# Designing an antibody Fv against a bacterial cysteine-rich CPCC domain-containing protein

Target sequence: MKYTCPCCGYKTLDDEHLFDICDICFWEDDWGQFLDPRSTGANYVTLIEGQKNYIKFGACEYEMIPHVRKPTHDDVKDENWKPIDVYNAD

Starting Fv: VH: EVQLVQSGAEVKKPGSSVKVSCKASGGNFKNYDYSWVRQAPGQGLEWMGVIIPVYDTTNYAQKFQGRVTITADESTSTAYMELSSLRSEDTAVYYCARQERRHGTLVSWGQGTLVTVSS VL: NFMLTQPHSVSESPGKTVTISCTRSSGSIGDDAIQWYQQRPGSAPTTVIYEGTIRFSGVPDRFSGSIDSSSNSASLTISGLKTEDEADYYCQSLDSSTGKIVFGGGTKLTVL

In silico complex, binder last:
């Protein structure tokens, strides 16, 4: 069973929030950053920043571009995942 | 689930060497850092060193410099720790652990490998 | 280079609260993150607290971590003590100046 990467939305993780690293965007799945998406932690960027970075250049952090891979047809994106909307008044 | 499975217990004579393996499952092996930590009977945890496969680097505790070699084999998803010139004081349980790279949290631990050094 | 110093043992009755200290010998306790591990007899350690105050996934909220800059120490606090909390507890830090891990000496918690 694969778990959703909170940064890129692909189901790449073997555990949930136990510091697994996503192959697609290189996000390290830090529980603290999941609970507080505006914090840094294992990653030098916040979860919100990582999501924006992935859209912009395909990795959670610029320095990680050499270590990522592009998604393929075998990768599954979580249809219920969406990036955090900082302007949402929920 | 990411798991670290270590090789079995060993009995060694003084002056010999031991090489303990740590096979990782789950995730992409080279993306993680691997530390080795030992624990002598009734004693505390003692860090030995780390391998950082992404940058092909190692860092060893000064106490073990010159006696310890930590390596990684991406093709088998296995990290190794070799300790040479064994003495009776090297009798311990040897753990591998996956290390969070920024703050050094040891987030997943192998089951441990008992190494007994006796004449 | 710094050391982390813990008491050798602490004990307390079930249902009560215990605090285990971890004092940094040089530099500031805030310079490098502090982690806490639990080791039950015969088992590998498991992560309880990381980055001073964050509970590892699945750790009950009766475990908490704190930092006290005035005493240059970190603390692990366990409230509502249960007999299964009887274990050895280690603090740990990564010395950012050397890239080397430092462990405290460990604290044996007895629940009587």
């Amino acid at each position: 069973m694969k778990y959703t990467c909170p940064c890129c939305g692909y189901k790449t993780l073997d555990d949930e929030h136990l510091f697994d690293i996503c192959d697609i965007c290189f996000w390290e799945d830090d529980w603290g950053q999941f609970l507080d998406p505006r914090s840094t932690g294992a990653n030098y960027v916040t979860l919100i920043e990582g999501q924006k970075n992935y859209i912009k250049f395909g990795a959670c952090e610029y320095e990680m571009i050499p270590h990522v891979r592009k998604p393929t047809h075998d990768d599954v994106k979580d249809e219920n995942w969406k990036p955090i909307d900082v302007y949402n008044a929920d | 689930e990411v798991q670290l499975v270590q090789s079995g217990a060993e009995v060694k004579k003084p002056g010999s060497s031991v090489k303990v393996s740590c096979k990782a499952s789950g995730g992409n092996f080279k993306n993680y850092d691997y530390s080795w930590v030992r624990q002598a009977p009734g004693q505390g945890l003692e860090w030995m060193g780390v391998i950082i496969p992404v940058y092909d680097t190692t860092n060893y505790a000064q106490k073990f410099q010159g006696r310890v070699t930590i390596t990684a084999d991406e093709s088998t998803s296995t990290a190794y720790m070799e300790l040479s010139s064994l003495r009776s004081e090297d009798t311990a349980v040897y753990y591998c652990a996956r290390q969070e790279r920024r703050h050094g949290t040891l987030v997943s631990w192998g089951q441990g490998t008992l190494v007994t050094v006796s004449s | 280079n710094f050391m982390l110093t813990q008491p050798h043992s602490v004990s307390e009755s079930p249902g009560k609260t215990v605090t285990i200290s971890c004092t940094r010998s040089s530099g500031s306790i805030g310079d490098d993150a502090i982690q806490w591990y639990q080791q039950r007899p015969g088992s590998a350690p498991t992560t309880v607290i990381y980055e001073g105050t964050i509970r590892f996934s699945g750790v009950p909220d009766r475990f908490s971590g704190s930092i006290d800059s005035s005493s240059n120490s970190a603390s692990l606090t366990i409230s509502g003590l249960k007999t299964e909390d009887e274990a050895d507890y280690y603090c740990q830090s990564l010395d950012s100046s050397t890239g080397k891990i430092v462990f405290g000496g460990g604290t044996k918690l007895t629940v009587l």

The site on this CPCC protein mixes acidic residues (Asp20, Asp23, Glu28, Asp30, Glu61) with nonpolar and aromatic ones (Leu18, Phe19, Ile21, Phe26, Tyr44, His67).

Numbering is sequential along each chain. Antibody residues are marked VH or VL, and unmarked residues are the target's. All structures and binding changes are computed by a model, not measured.

## Candidate 1

How does VL R55I stack up against the starting design?

Result: Roughly level in predicted binding. Arginine and isoleucine both only graze Trp31 from this CDR-L2 position. The starting design remains the running best.

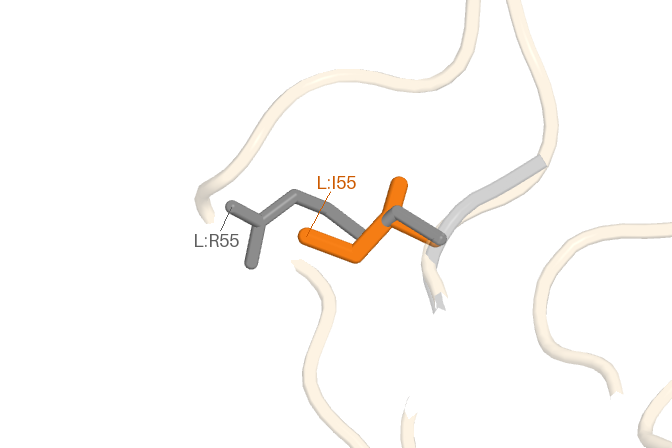
VL R55I, with the old side chain gray and the new orange; target residues, blue elsewhere, are too distant to appear. Throughout, dashed lines are the polar contacts of just the one model drawn; the discussion ignores those that don't recur across predictions.

## Candidate 2

Is VH R98I + VH H103N + VL Y50H an improvement or a regression?

Result: A large predicted regression. Originally, VH Arg98 pairs with Asp20, VH His103 rests against Gly41, and VL Tyr50 contacts Phe19, Asp30 and Gly32. The variant cannot be placed reliably on the target, so its contacts are unknown.

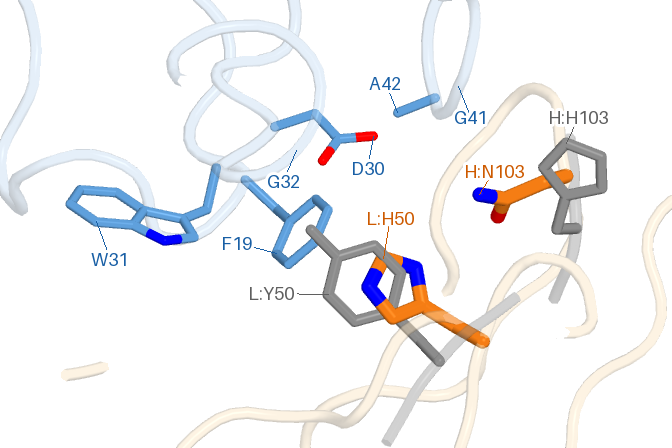
VL Y50H and VH H103N near Phe19, Asp30 and Gly41.

## Candidate 3

Would ordering VH N28H mean sacrificing binding?

Result: No, it is predicted to be essentially neutral. The CDR-H1 asparagine only brushes Asp23, whereas histidine hydrogen-bonds to it and to the Ile21 backbone. The added contacts bring no evident benefit.

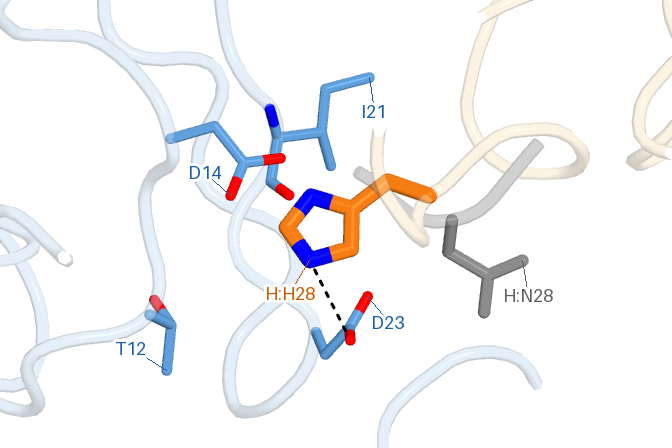
VH N28H near Ile21 and Asp23.

## Candidate 4

Does VL Y50F improve complementarity with the target?

Result: No, modelled binding is about the same. This framework position loses its hydrogen bonds to Asp30 and the Gly32 backbone but keeps a ring against Phe19, suggesting that the hydroxyl is dispensable.

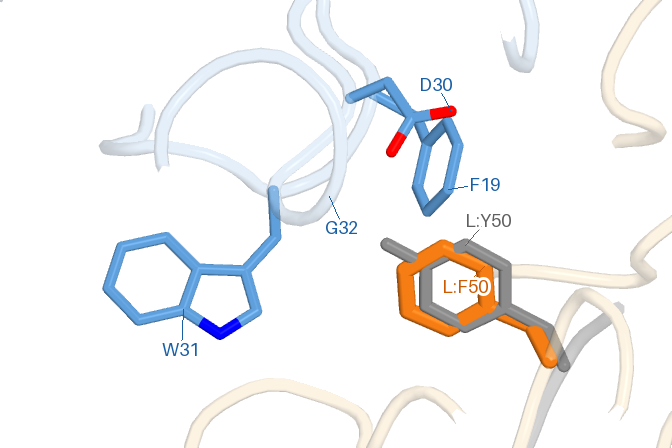
VL Y50F beside Phe19, Asp30 and Gly32.

## Candidate 5

Where does VL Y50T stand against the running best?

Result: Behind it in predicted binding. Threonine still touches Phe19 and gives up the same hydrogen bonds as phenylalanine, so the cost probably comes from losing the broad aromatic surface.

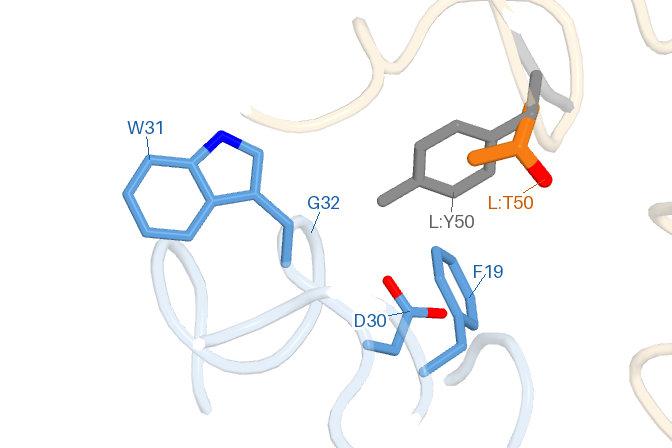
VL Y50T beside Phe19, Asp30 and Gly32.

## Candidate 6

For binding, is VH R98M a step forward or back?

Result: A predicted step back. This CDR-H3 arginine forms a salt bridge with Asp20 and hydrogen-bonds to the backbone of Leu18 and Phe19. Methionine merely leans on Leu18, apparently a poor substitute for charge and hydrogen-bond donors.

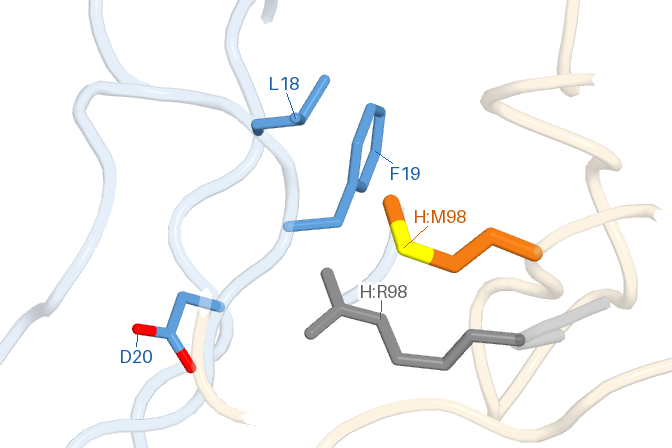
VH R98M with Leu18, Phe19 and Asp20.

## Candidate 7

Does VH N31F hurt binding?

Result: No, it is predicted to help greatly. The CDR-H1 asparagine touches Ile21 and Phe26 and hydrogen-bonds to Asp23. Phenylalanine loses that bond but lies against all three and reaches His67, probably covering this largely nonpolar patch better. This becomes the running best.

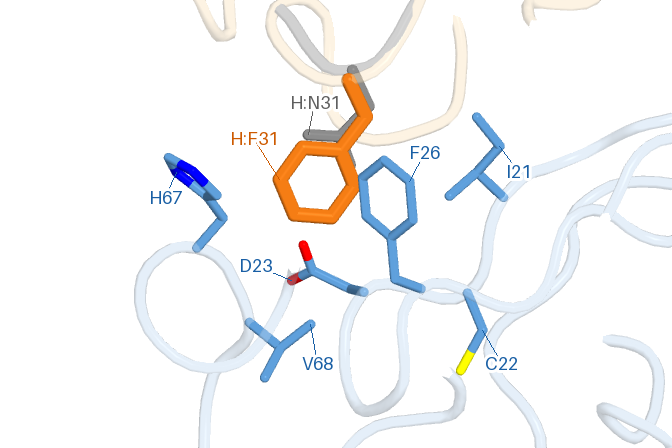
VH N31F among Ile21, Asp23, Phe26 and His67.

## Candidate 8

Does VH T105L + VL G30K + VL L94S improve the fit?

Result: Yes, computed binding improves, and all three edits carry forward. In CDR-H3, VH Leu105 reaches Phe19, where threonine had no lasting contact. Neither VL position engages the target before or after, so leucine is a plausible but unproven cause. Meanwhile, VH Arg98 switches its salt bridge from Asp20 to Glu28.

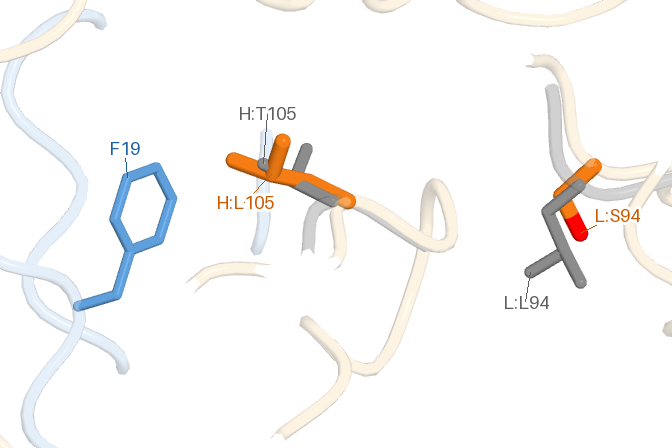
VH T105L and VL L94S, shown with Phe19.

## Candidate 9

How does VH N28S + VH F31E + VH L105F compare with the running best?

Result: Far behind it in predicted binding. VH Glu31 loses His67 and brings negative charge near Asp23, a likely repulsion. VH Ser28 drops a hydrogen bond to Asp23, while VH Phe105 still meets Phe19. Their effects cannot be separated.

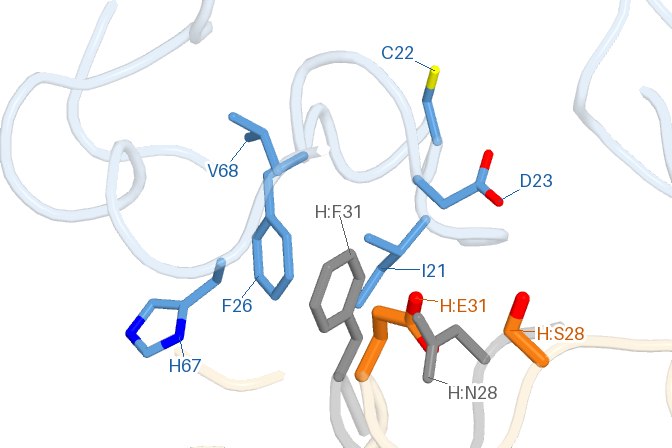
VH F31E and VH N28S near Ile21, Asp23 and Phe26.

## Candidate 10

Is VH F31N + VH L105T + VL K30G a gain or a loss?

Result: A large predicted loss. Restoring these starting residues takes the ring off the Ile21/Phe26 patch and the leucine off Phe19, while VL position 30 stays out of contact. This fits the earlier benefit of VH Phe31.

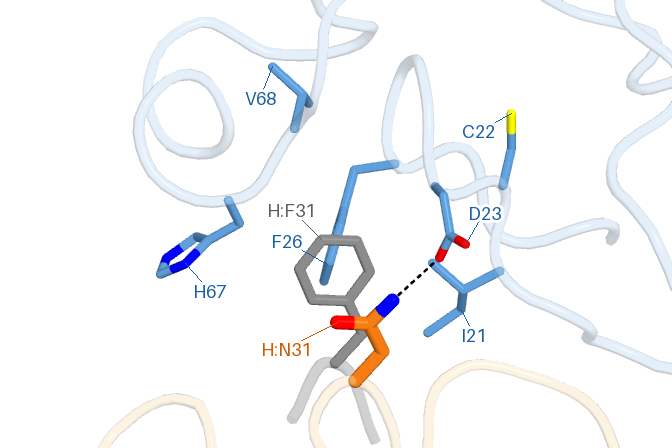
VH F31N among Ile21, Asp23, Phe26 and His67.

## Candidate 11

Would choosing VH N28D cost any binding?

Result: Yes, predicted binding suffers. Asparagine donates a hydrogen bond to Asp23 in the running best. Aspartate is similar in size but sets two negative charges together, which probably explains the decline.

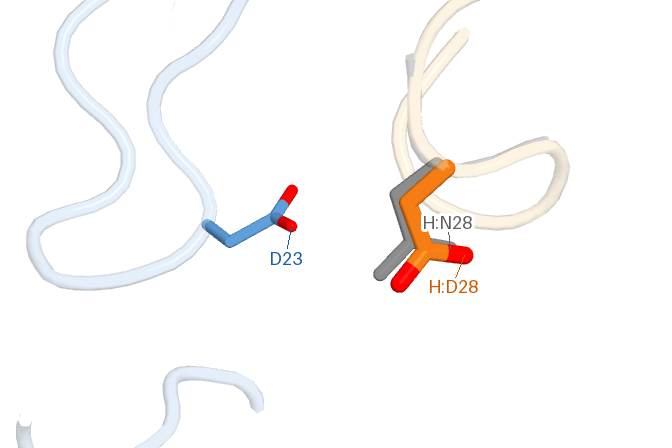
VH N28D next to Asp23.

## Candidate 12

Does VH E100A make the interface more complementary?

Result: Yes, modelled binding improves. The CDR-H3 glutamate touches Phe19 and Ala42 but sits near Glu28. Alanine keeps only the Phe19 contact, so relief of charge repulsion is the likely benefit, although neighbouring contacts also shift. This becomes the running best.

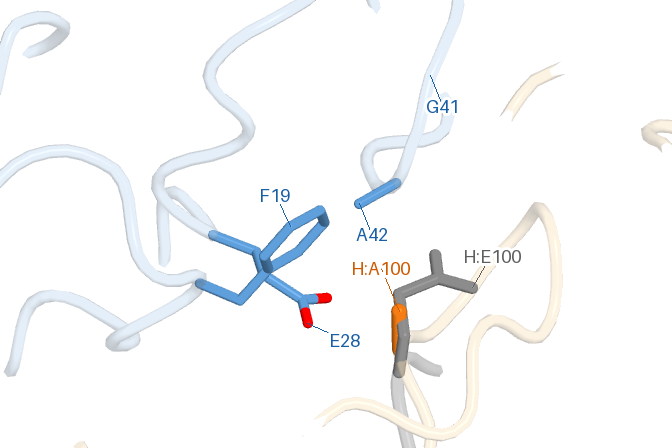
VH E100A with Phe19, Glu28 and Ala42.

## Candidate 13

How does VH V54R + VL Y50K + VL S57W fare against the running best?

Result: Behind it in computed binding. In CDR-H2, VH Arg54 trades Met64 for Phe26. VL Trp57 settles against Leu18 and Trp31, and VL Lys50 forms a salt bridge with Asp30. Losing the tyrosine ring may outweigh these additions, though no edit is isolated.

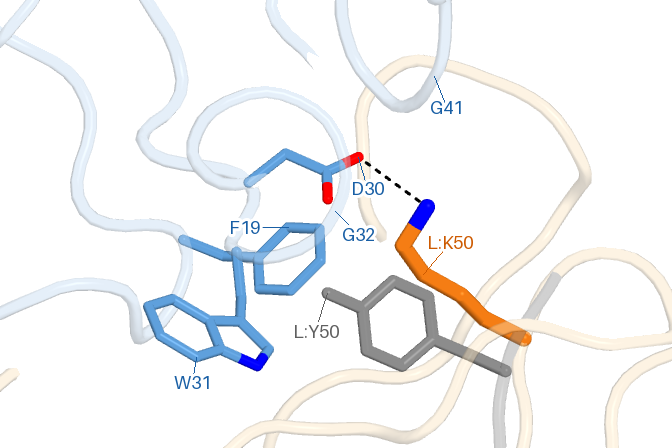
VL Y50K beside Phe19 and Asp30.

## Candidate 14

Is VH K30A + VL Y50R + VL R55K an improvement or a regression?

Result: A large predicted regression. VH position 30 loses a glancing contact with His67, and VL position 55 still skims Trp31. VL Arg50 pairs with Asp30 but lacks the ring and the Gly32 hydrogen bond, making it the likeliest contributor.

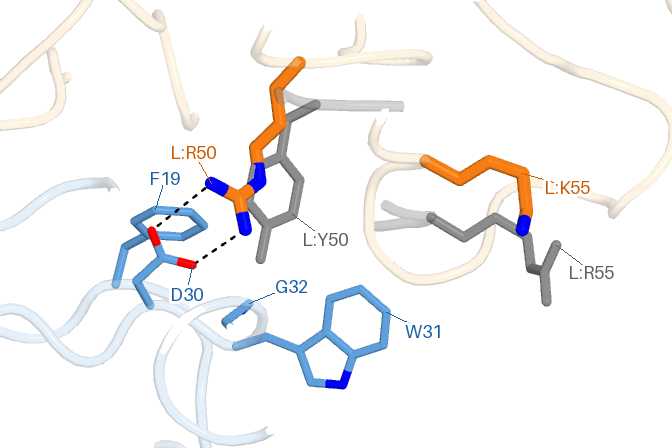
VL Y50R and VL R55K with Phe19, Asp30 and Trp31.

## Candidate 15

Does VH N28Q + VH R101G + VL F56S hurt binding?

Result: Yes, predicted binding falls sharply. In CDR-H3, VH Gly101 keeps a backbone hydrogen bond to Glu28 but loses arginine's Glu61 salt bridge and its packing against Phe26 and Tyr44. VL Ser56 lets go of Phe19, while VH Gln28 stays peripheral. Either shortened side chain could be responsible.

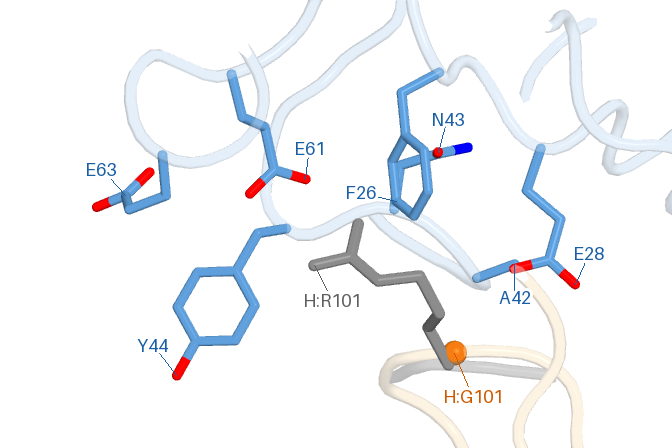
VH R101G with Phe26, Glu28, Tyr44 and Glu61.

## Candidate 16

Does VH K30L give a better fit to the target?

Result: No, expected binding is essentially unchanged. The CDR-H1 lysine hardly reaches His67, and leucine makes no stable contact, so little seems to be at stake.

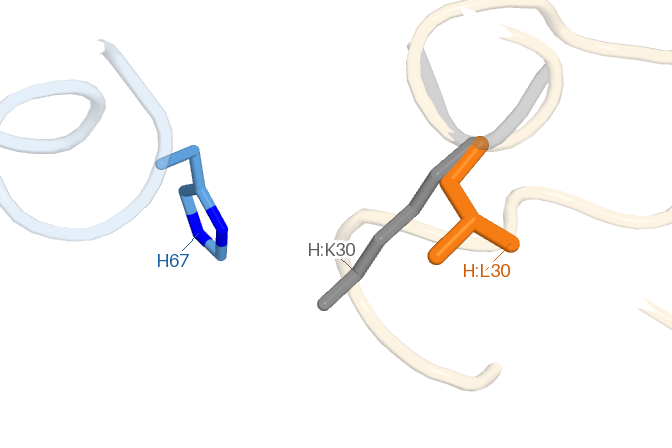
VH K30L near His67.

## Candidate 17

How does VH K30L + VH R98I + VH R102S stack up against the running best?

Result: Behind it in predicted binding. VH Ile98 loses Phe19 and the Glu28 salt bridge. VH Ser102 keeps hydrogen bonds to Gly41 and Ala42 but loses Thr40 and Asn43. Since VH K30L is neutral alone, one or both arginine replacements probably account for the drop.

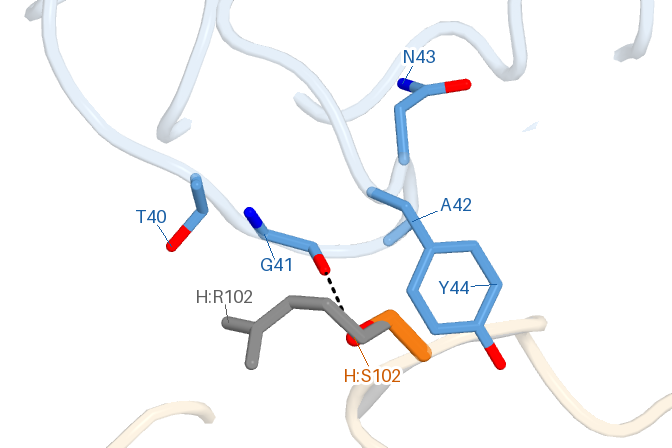
VH R102S along Thr40, Gly41, Ala42, Asn43 and Tyr44.

## What this target wants

The overall best is candidate 12, carrying VH N31F + VH E100A + VH T105L + VL G30K + VL L94S. It has a confidently modelled interface and is predicted to bind far better than the starting design.

Final Fv: VH: EVQLVQSGAEVKKPGSSVKVSCKASGGNFKFYDYSWVRQAPGQGLEWMGVIIPVYDTTNYAQKFQGRVTITADESTSTAYMELSSLRSEDTAVYYCARQARRHGLLVSWGQGTLVTVSS VL: NFMLTQPHSVSESPGKTVTISCTRSSGSIKDDAIQWYQQRPGSAPTTVIYEGTIRFSGVPDRFSGSIDSSSNSASLTISGLKTEDEADYYCQSSDSSTGKIVFGGGTKLTVL

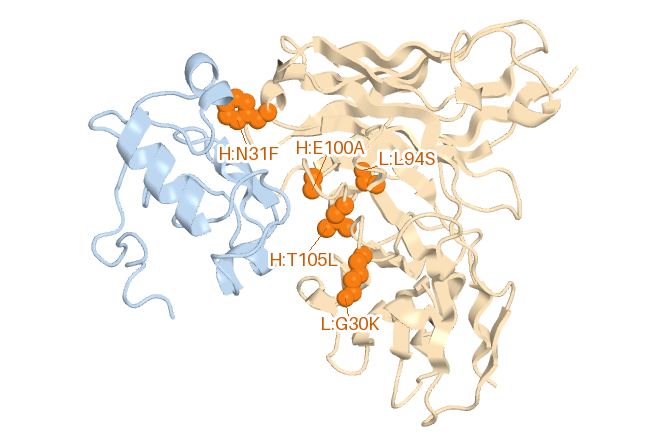
The final complex, with the target pale blue, the binder pale orange and changed side chains as orange spheres.

The predictions favor an aromatic ring at VH 31 over Ile21, Phe26 and His67, and another at VL 50 against Phe19. VH Leu105, VH Val107 and VL Phe56 also surround Phe19, though their separate contributions are untested.

In CDR-H3, they favor arginine at VH 98 and a small, uncharged residue at VH 100. VH Arg101, which reaches Glu61, and VH Arg102, along the Thr40–Tyr44 loop, also look worth keeping, although that evidence comes from combined edits.

They argue against acidic side chains near Asp23 or Glu28, nonpolar replacements for VH Arg98, and trading the VL 50 ring for a small or charged residue, even one that gains a salt bridge.